Side-chain edits in a minibinder against an ABC transporter permease

The target was an ABC transporter permease from a Flavobacteriales bacterium.

Target sequence: MEKIHQHIDIKKFLPHRPPMLLVDDLLYIDKKSVTTSFKINVNCIFVSENRFMACGLIENAAQTCSAIVGQSFFKKNDHNGDSNKVIGFINHVKNVTINHLPEAGRCLISHAELISRLDTGEQTVCKMRCEIKEREQVVSNCEITLLIKSL

Starting minibinder: MKKIRMFPDIEVTPEQEKLYKKFLKEIKKELPDDPERILYYGASFLSAQLLADNPDKTINFEIIID

Predicted complex (target, then binder):
Amino acid sequence: MEKIHQHIDIKKFLPHRPPMLLVDDLLYIDKKSVTTSFKINVNCIFVSENRFMACGLIENAAQTCSAIVGQSFFKKNDHNGDSNKVIGFINHVKNVTINHLPEAGRCLISHAELISRLDTGEQTVCKMRCEIKEREQVVSNCEITLLIKSL
Amino acid sequence: MKKIRMFPDIEVTPEQEKLYKKFLKEIKKELPDDPERILYYGASFLSAQLLADNPDKTINFEIIID
């Protein structure tokens, strides 16, 4: 089992890059779970009127969830960054709660857990549960289904 | 050259379309030479936007490879 320490290069686990990258650090990762942190900069493209948009919360959750899957794909297929492209799509989100939209400048701590994984040949379907916190208060919970395909 | 196109199966409101176009404008400024990432990031933004506005819905995207 591989453990992630502080100052780990997130780019090795996610294909996303600025300005779409909504994860700063991987605080913890194993085969079934991941915890990330993200500081909401005022100039983030998901910020509107000094608040992080609801779609930003969903995207942060999706990127957090993607790191669980990305550790198996990028280590296997990536010697020079993104040369063997794998993409993930948010197919479904359910049981969404959003308690408030965080202010810019706040830090998000997001924790995701793998519920199930199904490989169907050319694509993989992963269901994951994600919880986003700000200052130890829950901001959002959701269940995300990702479709992962090779390009 | 093959392209990937992603089309949501849920109707996009005028407000969602406005935010989507604004997002695409910002992404194109940062990634002018990477049309595949622009397409992927746009689709991801639209998916997240639609799902945030329609909890408990399944949104399917049709992927078209030219």

All structures and binding effects described here were predicted by computation, and none was measured.

Given Ala52 to Gln, Asn60 to Phe and Phe61 to Trp, the binder was predicted to bind far worse than the starting design, which remained the template. Ala52 on its second helix had rested against target Ala54 and Cys55, while the two strand residues had only grazed the target. The mutant could not be placed reliably. Crowding was a plausible cause, but no single edit could be blamed.

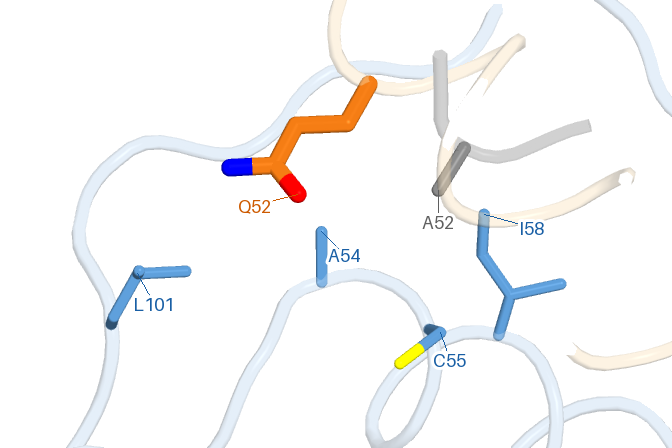
Ala52 to Gln near target Ala54, Cys55 and Ile58, with the old side chain gray, the new one orange and target residues blue. In every panel, a dashed line is a polar contact in that particular model; the text goes by what most predictions agree on, which may be fewer bonds.

For Ser47 to Ala, also on the second helix, computed affinity improved, and the mutant became the template. Serine had skimmed target Ile90, whereas alanine made no lasting contact. Binder Phe45 gained target Met53, and binder Tyr40 lost a hydrogen bond to the Gly88 backbone. Removing a hydroxyl from greasy surroundings may have helped.

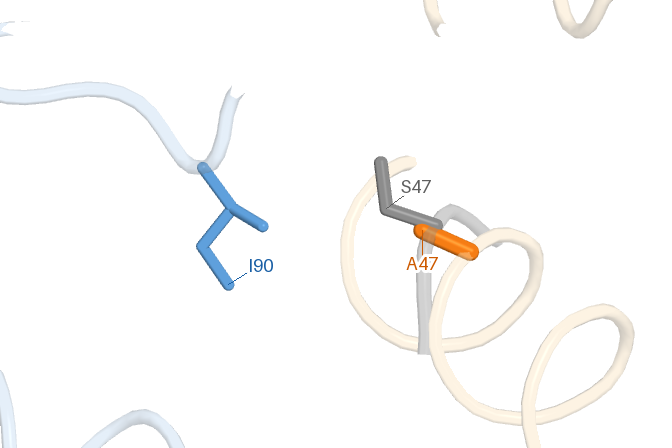
Ser47 to Ala beside target Ile90.

With Phe61 to Ile in the binder's second strand, predicted binding fell, and the edit was dropped. Isoleucine reached target Phe89 where phenylalanine had had no stable partner, so the contacts did not explain the decline.

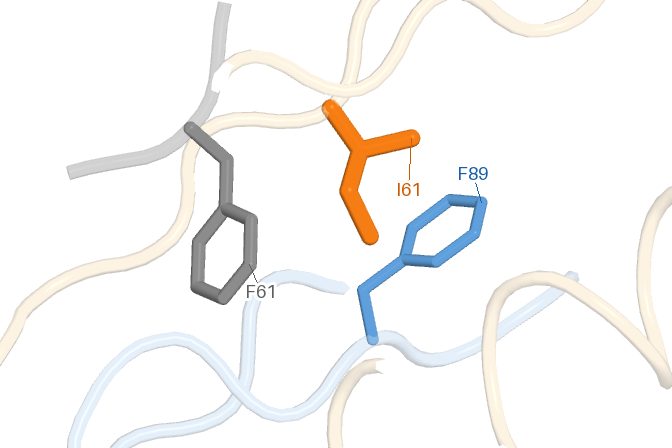
Phe61 to Ile beside target Phe89.

Given Thr58 to Asp in the loop before that strand, the binder was expected to bind worse, and the template stood. Aspartate lay against target His92, which threonine had only brushed. Binder Tyr40 and Asn60 gained contacts while Phe45 lost target Met53, an exchange that offered no clear explanation.

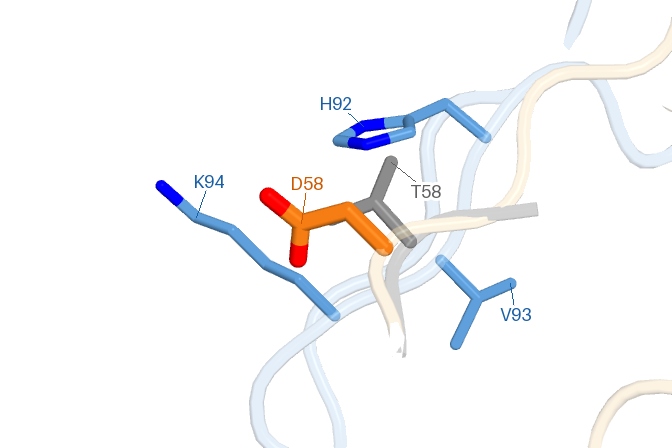
Thr58 to Asp near target His92, Val93 and Lys94.

For Asn60 to Ile, computed affinity diminished, and the edit was discarded. Both side chains only grazed target Asn91, so the added hydrophobic surface found no new partner.

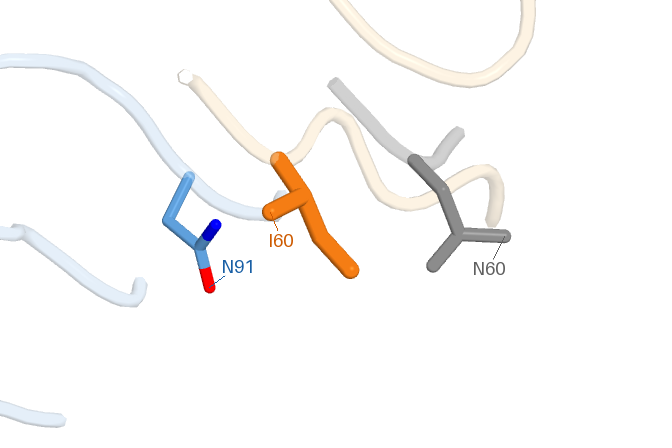
Asn60 to Ile beside target Asn91.

With Leu51 to Ser, Phe61 to Ile and Ile63 to Val together, predicted binding rose, and all three entered the template. Ser51 on the second helix kept leucine's contact with target Val93 and added Ile58, while Val63 stayed on target Phe89. Binder Ile61 formed backbone hydrogen bonds with target Asn91, as did binder Ile59 with Val93. Smaller side chains may have let the strands of the two proteins pair more closely. Ile61 had been unfavorable alone, so its effect apparently depended on its companions or was outweighed by them.

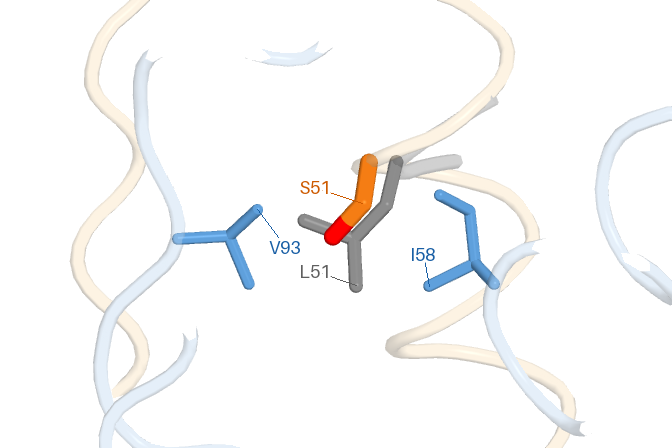
Leu51 to Ser near target Ile58 and Val93.

Given Ala52 to Phe, the binder was predicted to bind far worse, and alanine was kept. The contact with target Ala54 and Cys55 gave way to a complex with no dependable arrangement. Together with the earlier glutamine mutant, this suggested room for only a small side chain.

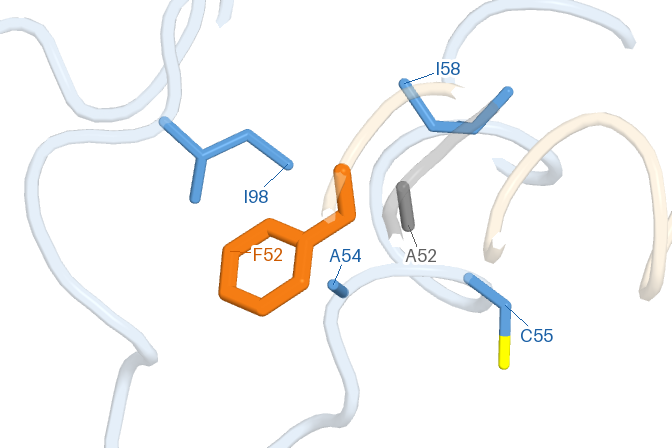
Ala52 to Phe near target Ala54, Cys55 and Ile58.

For Gln49 to Met on the second helix, computed affinity improved, and the edit was carried forward. Both residues lay against target Cys55, whose nonpolar side chain probably suited a thioether better than an amide. The binder's first helix also gained contacts with target His16, Pro19 and Ile45, though binder Asn60 lost a hydrogen bond to His92.

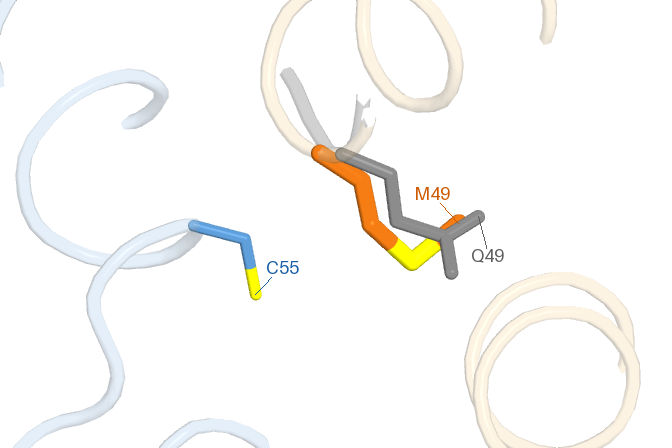
Gln49 to Met beside target Cys55.

With Ala48 to His in place, predicted binding fell steeply, and the template was unchanged. Alanine had sat against target Ile58 and Glu59. Histidine kept both, reached Cys55 and hydrogen-bonded to Glu59, but the binder shifted and its first helix rearranged its contacts. The ring probably pushed the second helix out of its seat, at a cost the new bond could not repay.

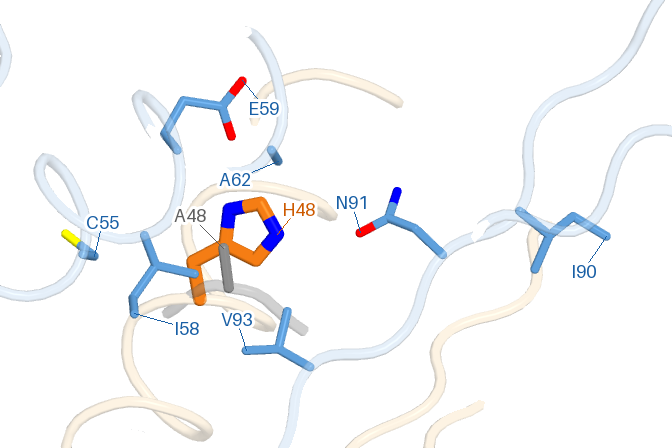
Ala48 to His near target Cys55, Ile58 and Glu59.

Given Glu36 to Asp on the second helix, the binder was expected to bind about as well as before, and the template stood. The shorter acid lost target Leu151 and the binder moved, gaining contacts with Pro19 and Phe89 while losing others. The Leu151 contact appeared dispensable.

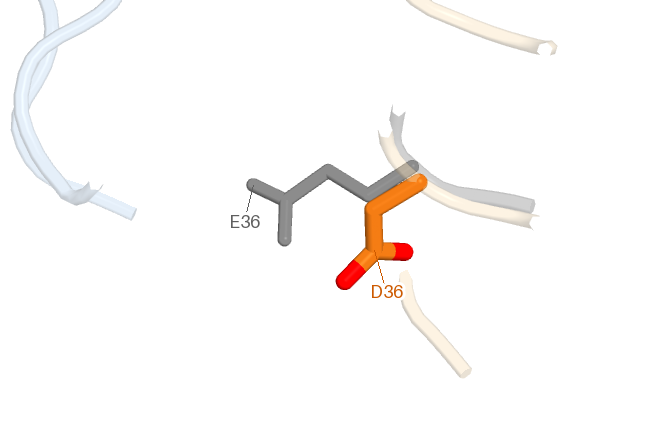
Glu36 to Asp, with the old binder laid onto the new pose and no target residue close enough to draw.

For Val12 to Leu with Thr58 to Asp, computed affinity improved, and both joined the template. Loop residue 12 had no stable target contact in either form. Threonine had touched target His92 and Lys94, and aspartate kept only Lys94, a plausible charge partner. Elsewhere, binder Arg37 gained a hydrogen bond to the Val86 backbone, Tyr40 reached Leu151 and Ser44 reached Phe89, while a few other contacts lapsed. Since Asp58 alone had been unfavorable in an earlier template, neither edit could be credited separately.

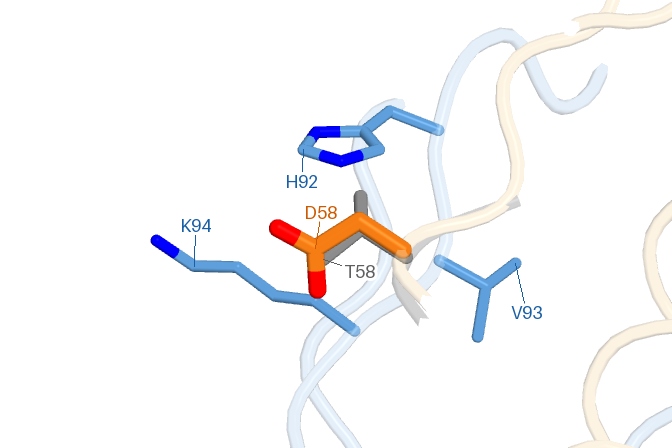
Thr58 to Asp near target His92, Val93 and Lys94.

With Tyr40 to Met on the second helix, predicted binding fell sharply, and tyrosine was retained. Its ring had covered target Ile87, Phe89, Lys149 and Leu151. Methionine held none of them, and binder Arg37 lost its bond to Val86. A broad, rigid ring apparently spanned this patch as a flexible chain could not.

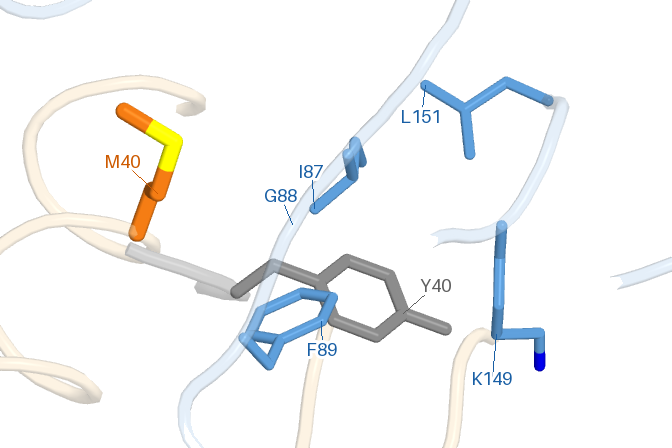
Tyr40 to Met near target Ile87, Phe89, Lys149 and Leu151.

Given Phe7 to Ile, Leu19 to Ala and Glu36 to Asp, the binder was predicted to bind far worse, and all three were dropped. Residue 7, in the first strand, had no lasting target contact before or after. Ala19 on the first helix lost target Met53, Asp36 traded Leu151 for a glancing touch on Lys85, and the binder shifted. Asp36 had been neutral earlier, which cast suspicion on the two smaller hydrophobic residues, perhaps through looser packing within the binder.

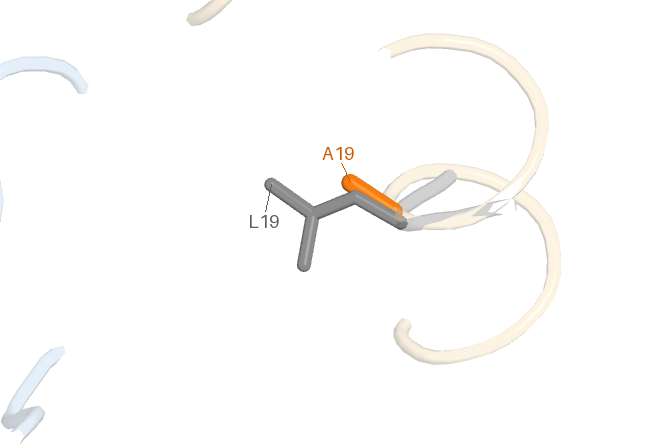
Leu19 to Ala, with the old binder laid onto the new pose and no target residue close enough to draw.

For Glu36 to Asp alone on the current template, computed affinity was essentially retained, and glutamate stayed. The contact with target Leu151 again vanished at no evident cost.

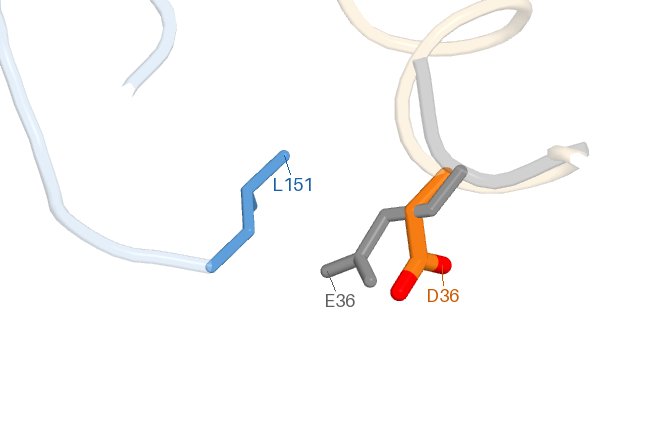
Glu36 to Asp beside target Leu151.

With Asp9 to Pro and Asn60 to Ile in place, predicted binding stayed about level, and neither was adopted. Loop residue 9 remained without a target partner, and Ile60 lay on target His92 as asparagine had. The earlier penalty for Ile60 did not show, perhaps owing to the altered template or to the proline.

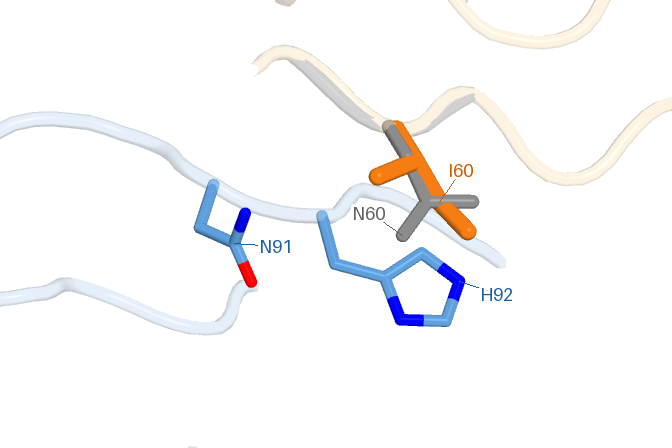
Asn60 to Ile near target Asn91 and His92.

Given Phe23 to Leu on the first helix, the binder was expected to bind worse, and phenylalanine stayed. Leucine kept target Met20 and Ile45 but exchanged His16 for Phe46, while binder Ile27 lost Pro15 and His16. The aromatic ring may have helped seat the helix against this target loop.

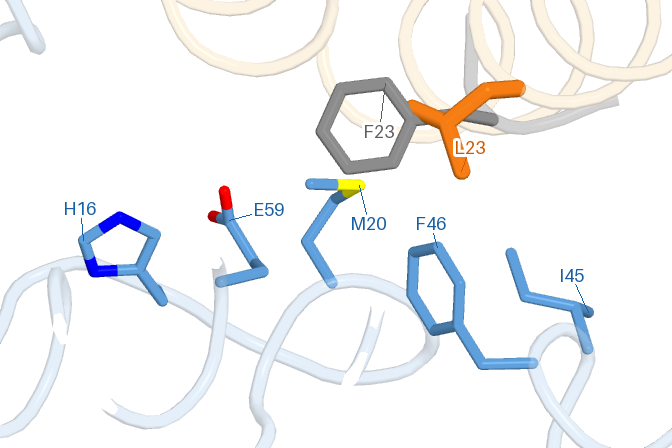
Phe23 to Leu near target His16, Met20, Ile45 and Phe46.

For Arg37 to Met with Phe45 to Met, both on the second helix, computed affinity diminished, and the template stood. Arginine had hydrogen-bonded to the backbone of target Asn84 and Val86 and lain against Ile87 and Leu151. Met37 touched Phe89 and Leu151 but could not replace those bonds. Met45 kept target Phe46 and added Glu59, while the first helix lost Pro15 and His16. The missing bonds were a likely cost, though the edits were not separated.

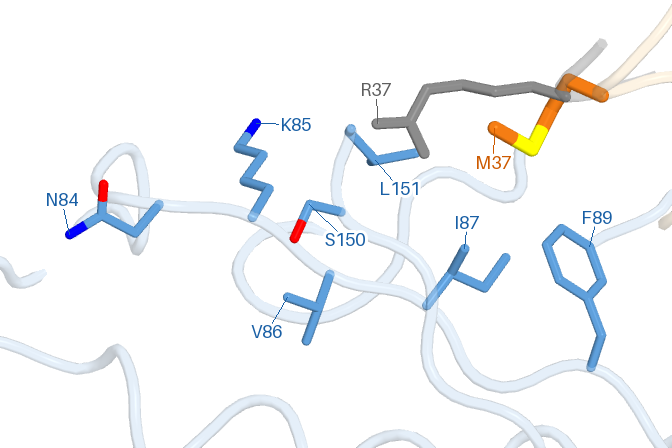
Arg37 to Met near target Asn84, Val86, Ile87, Phe89 and Leu151.

With Glu30 to Asp, Glu36 to Met and Arg37 to Leu, predicted binding fell, and none was kept. Glu30 on the first helix had rested on target Pro15 and Arg17, whereas aspartate only skimmed Arg17, Pro18 and Pro19. Met36 lost Leu151, and Leu37 retained only Leu151. The first helix again lost His16. Both mutants lacking Arg37 had thus declined, consistent with a role for its hydrogen bonds.

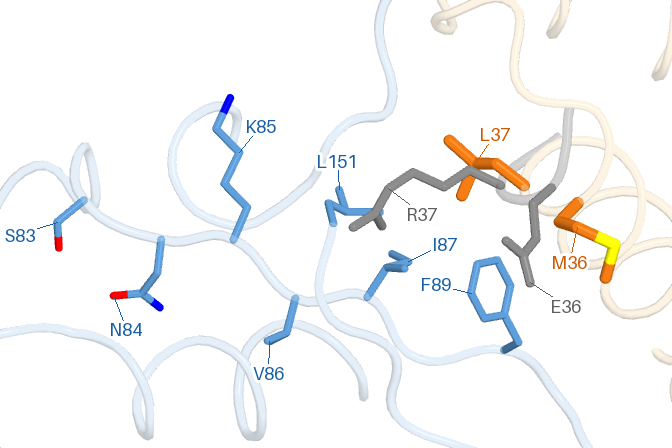
Arg37 to Leu and Glu36 to Met near target Asn84, Val86, Ile87 and Leu151.

Given Glu26 to Leu and Met49 to Lys, the binder was predicted to bind worse, and both were set aside. Residue 26 on the first helix moved from target Pro19 and Met20 to Ile45, and its neighbors lost Pro15 and His16. Lys49 still reached target Cys55, but placed a charge where nonpolar methionine had been preferred to glutamine. Either edit could have been responsible.

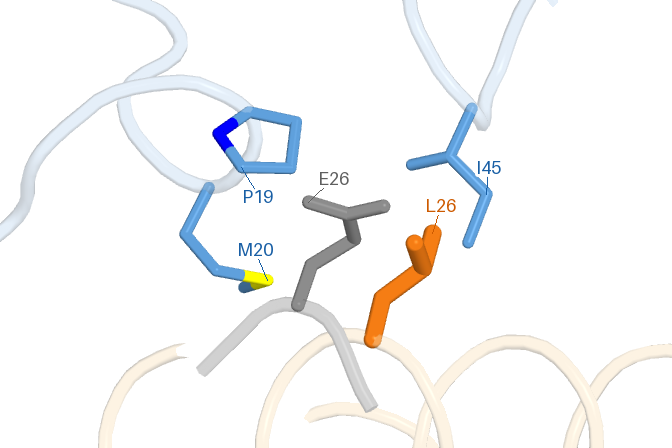
Glu26 to Leu near target Pro19, Met20 and Ile45.

The best design was therefore the template formed when Val12 to Leu and Thr58 to Asp joined Ser47 to Ala, Gln49 to Met, Leu51 to Ser, Phe61 to Ile and Ile63 to Val. It was predicted to bind far better than the starting design, with a confidently modelled interface.

Final minibinder: MKKIRMFPDIELTPEQEKLYKKFLKEIKKELPDDPERILYYGASFLAAMLSADNPDKDINIEVIID

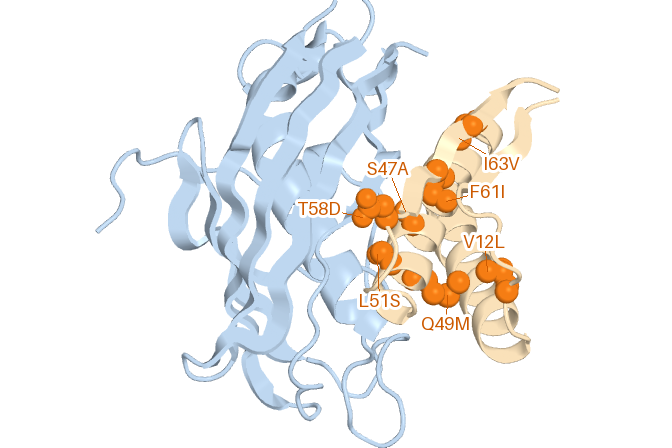
The final complex, with the target pale blue, the binder pale orange and side chains that differ from the start as orange spheres.

The predictions favored a binder whose second helix presented small side chains: alanine at 48 and 52 against target Ala54, Cys55, Ile58 and Glu59, and alanine at 47 near Ile90. Beside them, nonpolar Met49 suited target Cys55. Earlier in that helix, aromatic Tyr40 covered target Ile87, Phe89, Lys149 and Leu151, and Arg37 supplied hydrogen bonds to the Asn84 and Val86 backbone. On the first helix, aromatic Phe23 was preferred against target His16, Met20 and Ile45. Binder Ile59 and Ile61 paired through their backbones with target Val93 and Asn91, an arrangement that arrived with the smaller residues at 51, 61 and 63 as a group.

The predictions weighed most heavily against bulk at binder positions 48 and 52 and loss of the ring at 40, and less strongly against shrinking Phe23. Mutants that removed Arg37, shortened Leu19 or charged position 49 were also disfavored, though only in company with other edits. Position 36 tolerated a shorter acid, and the value of edits at 58, 60 and 61 appeared to depend on the rest of the binder.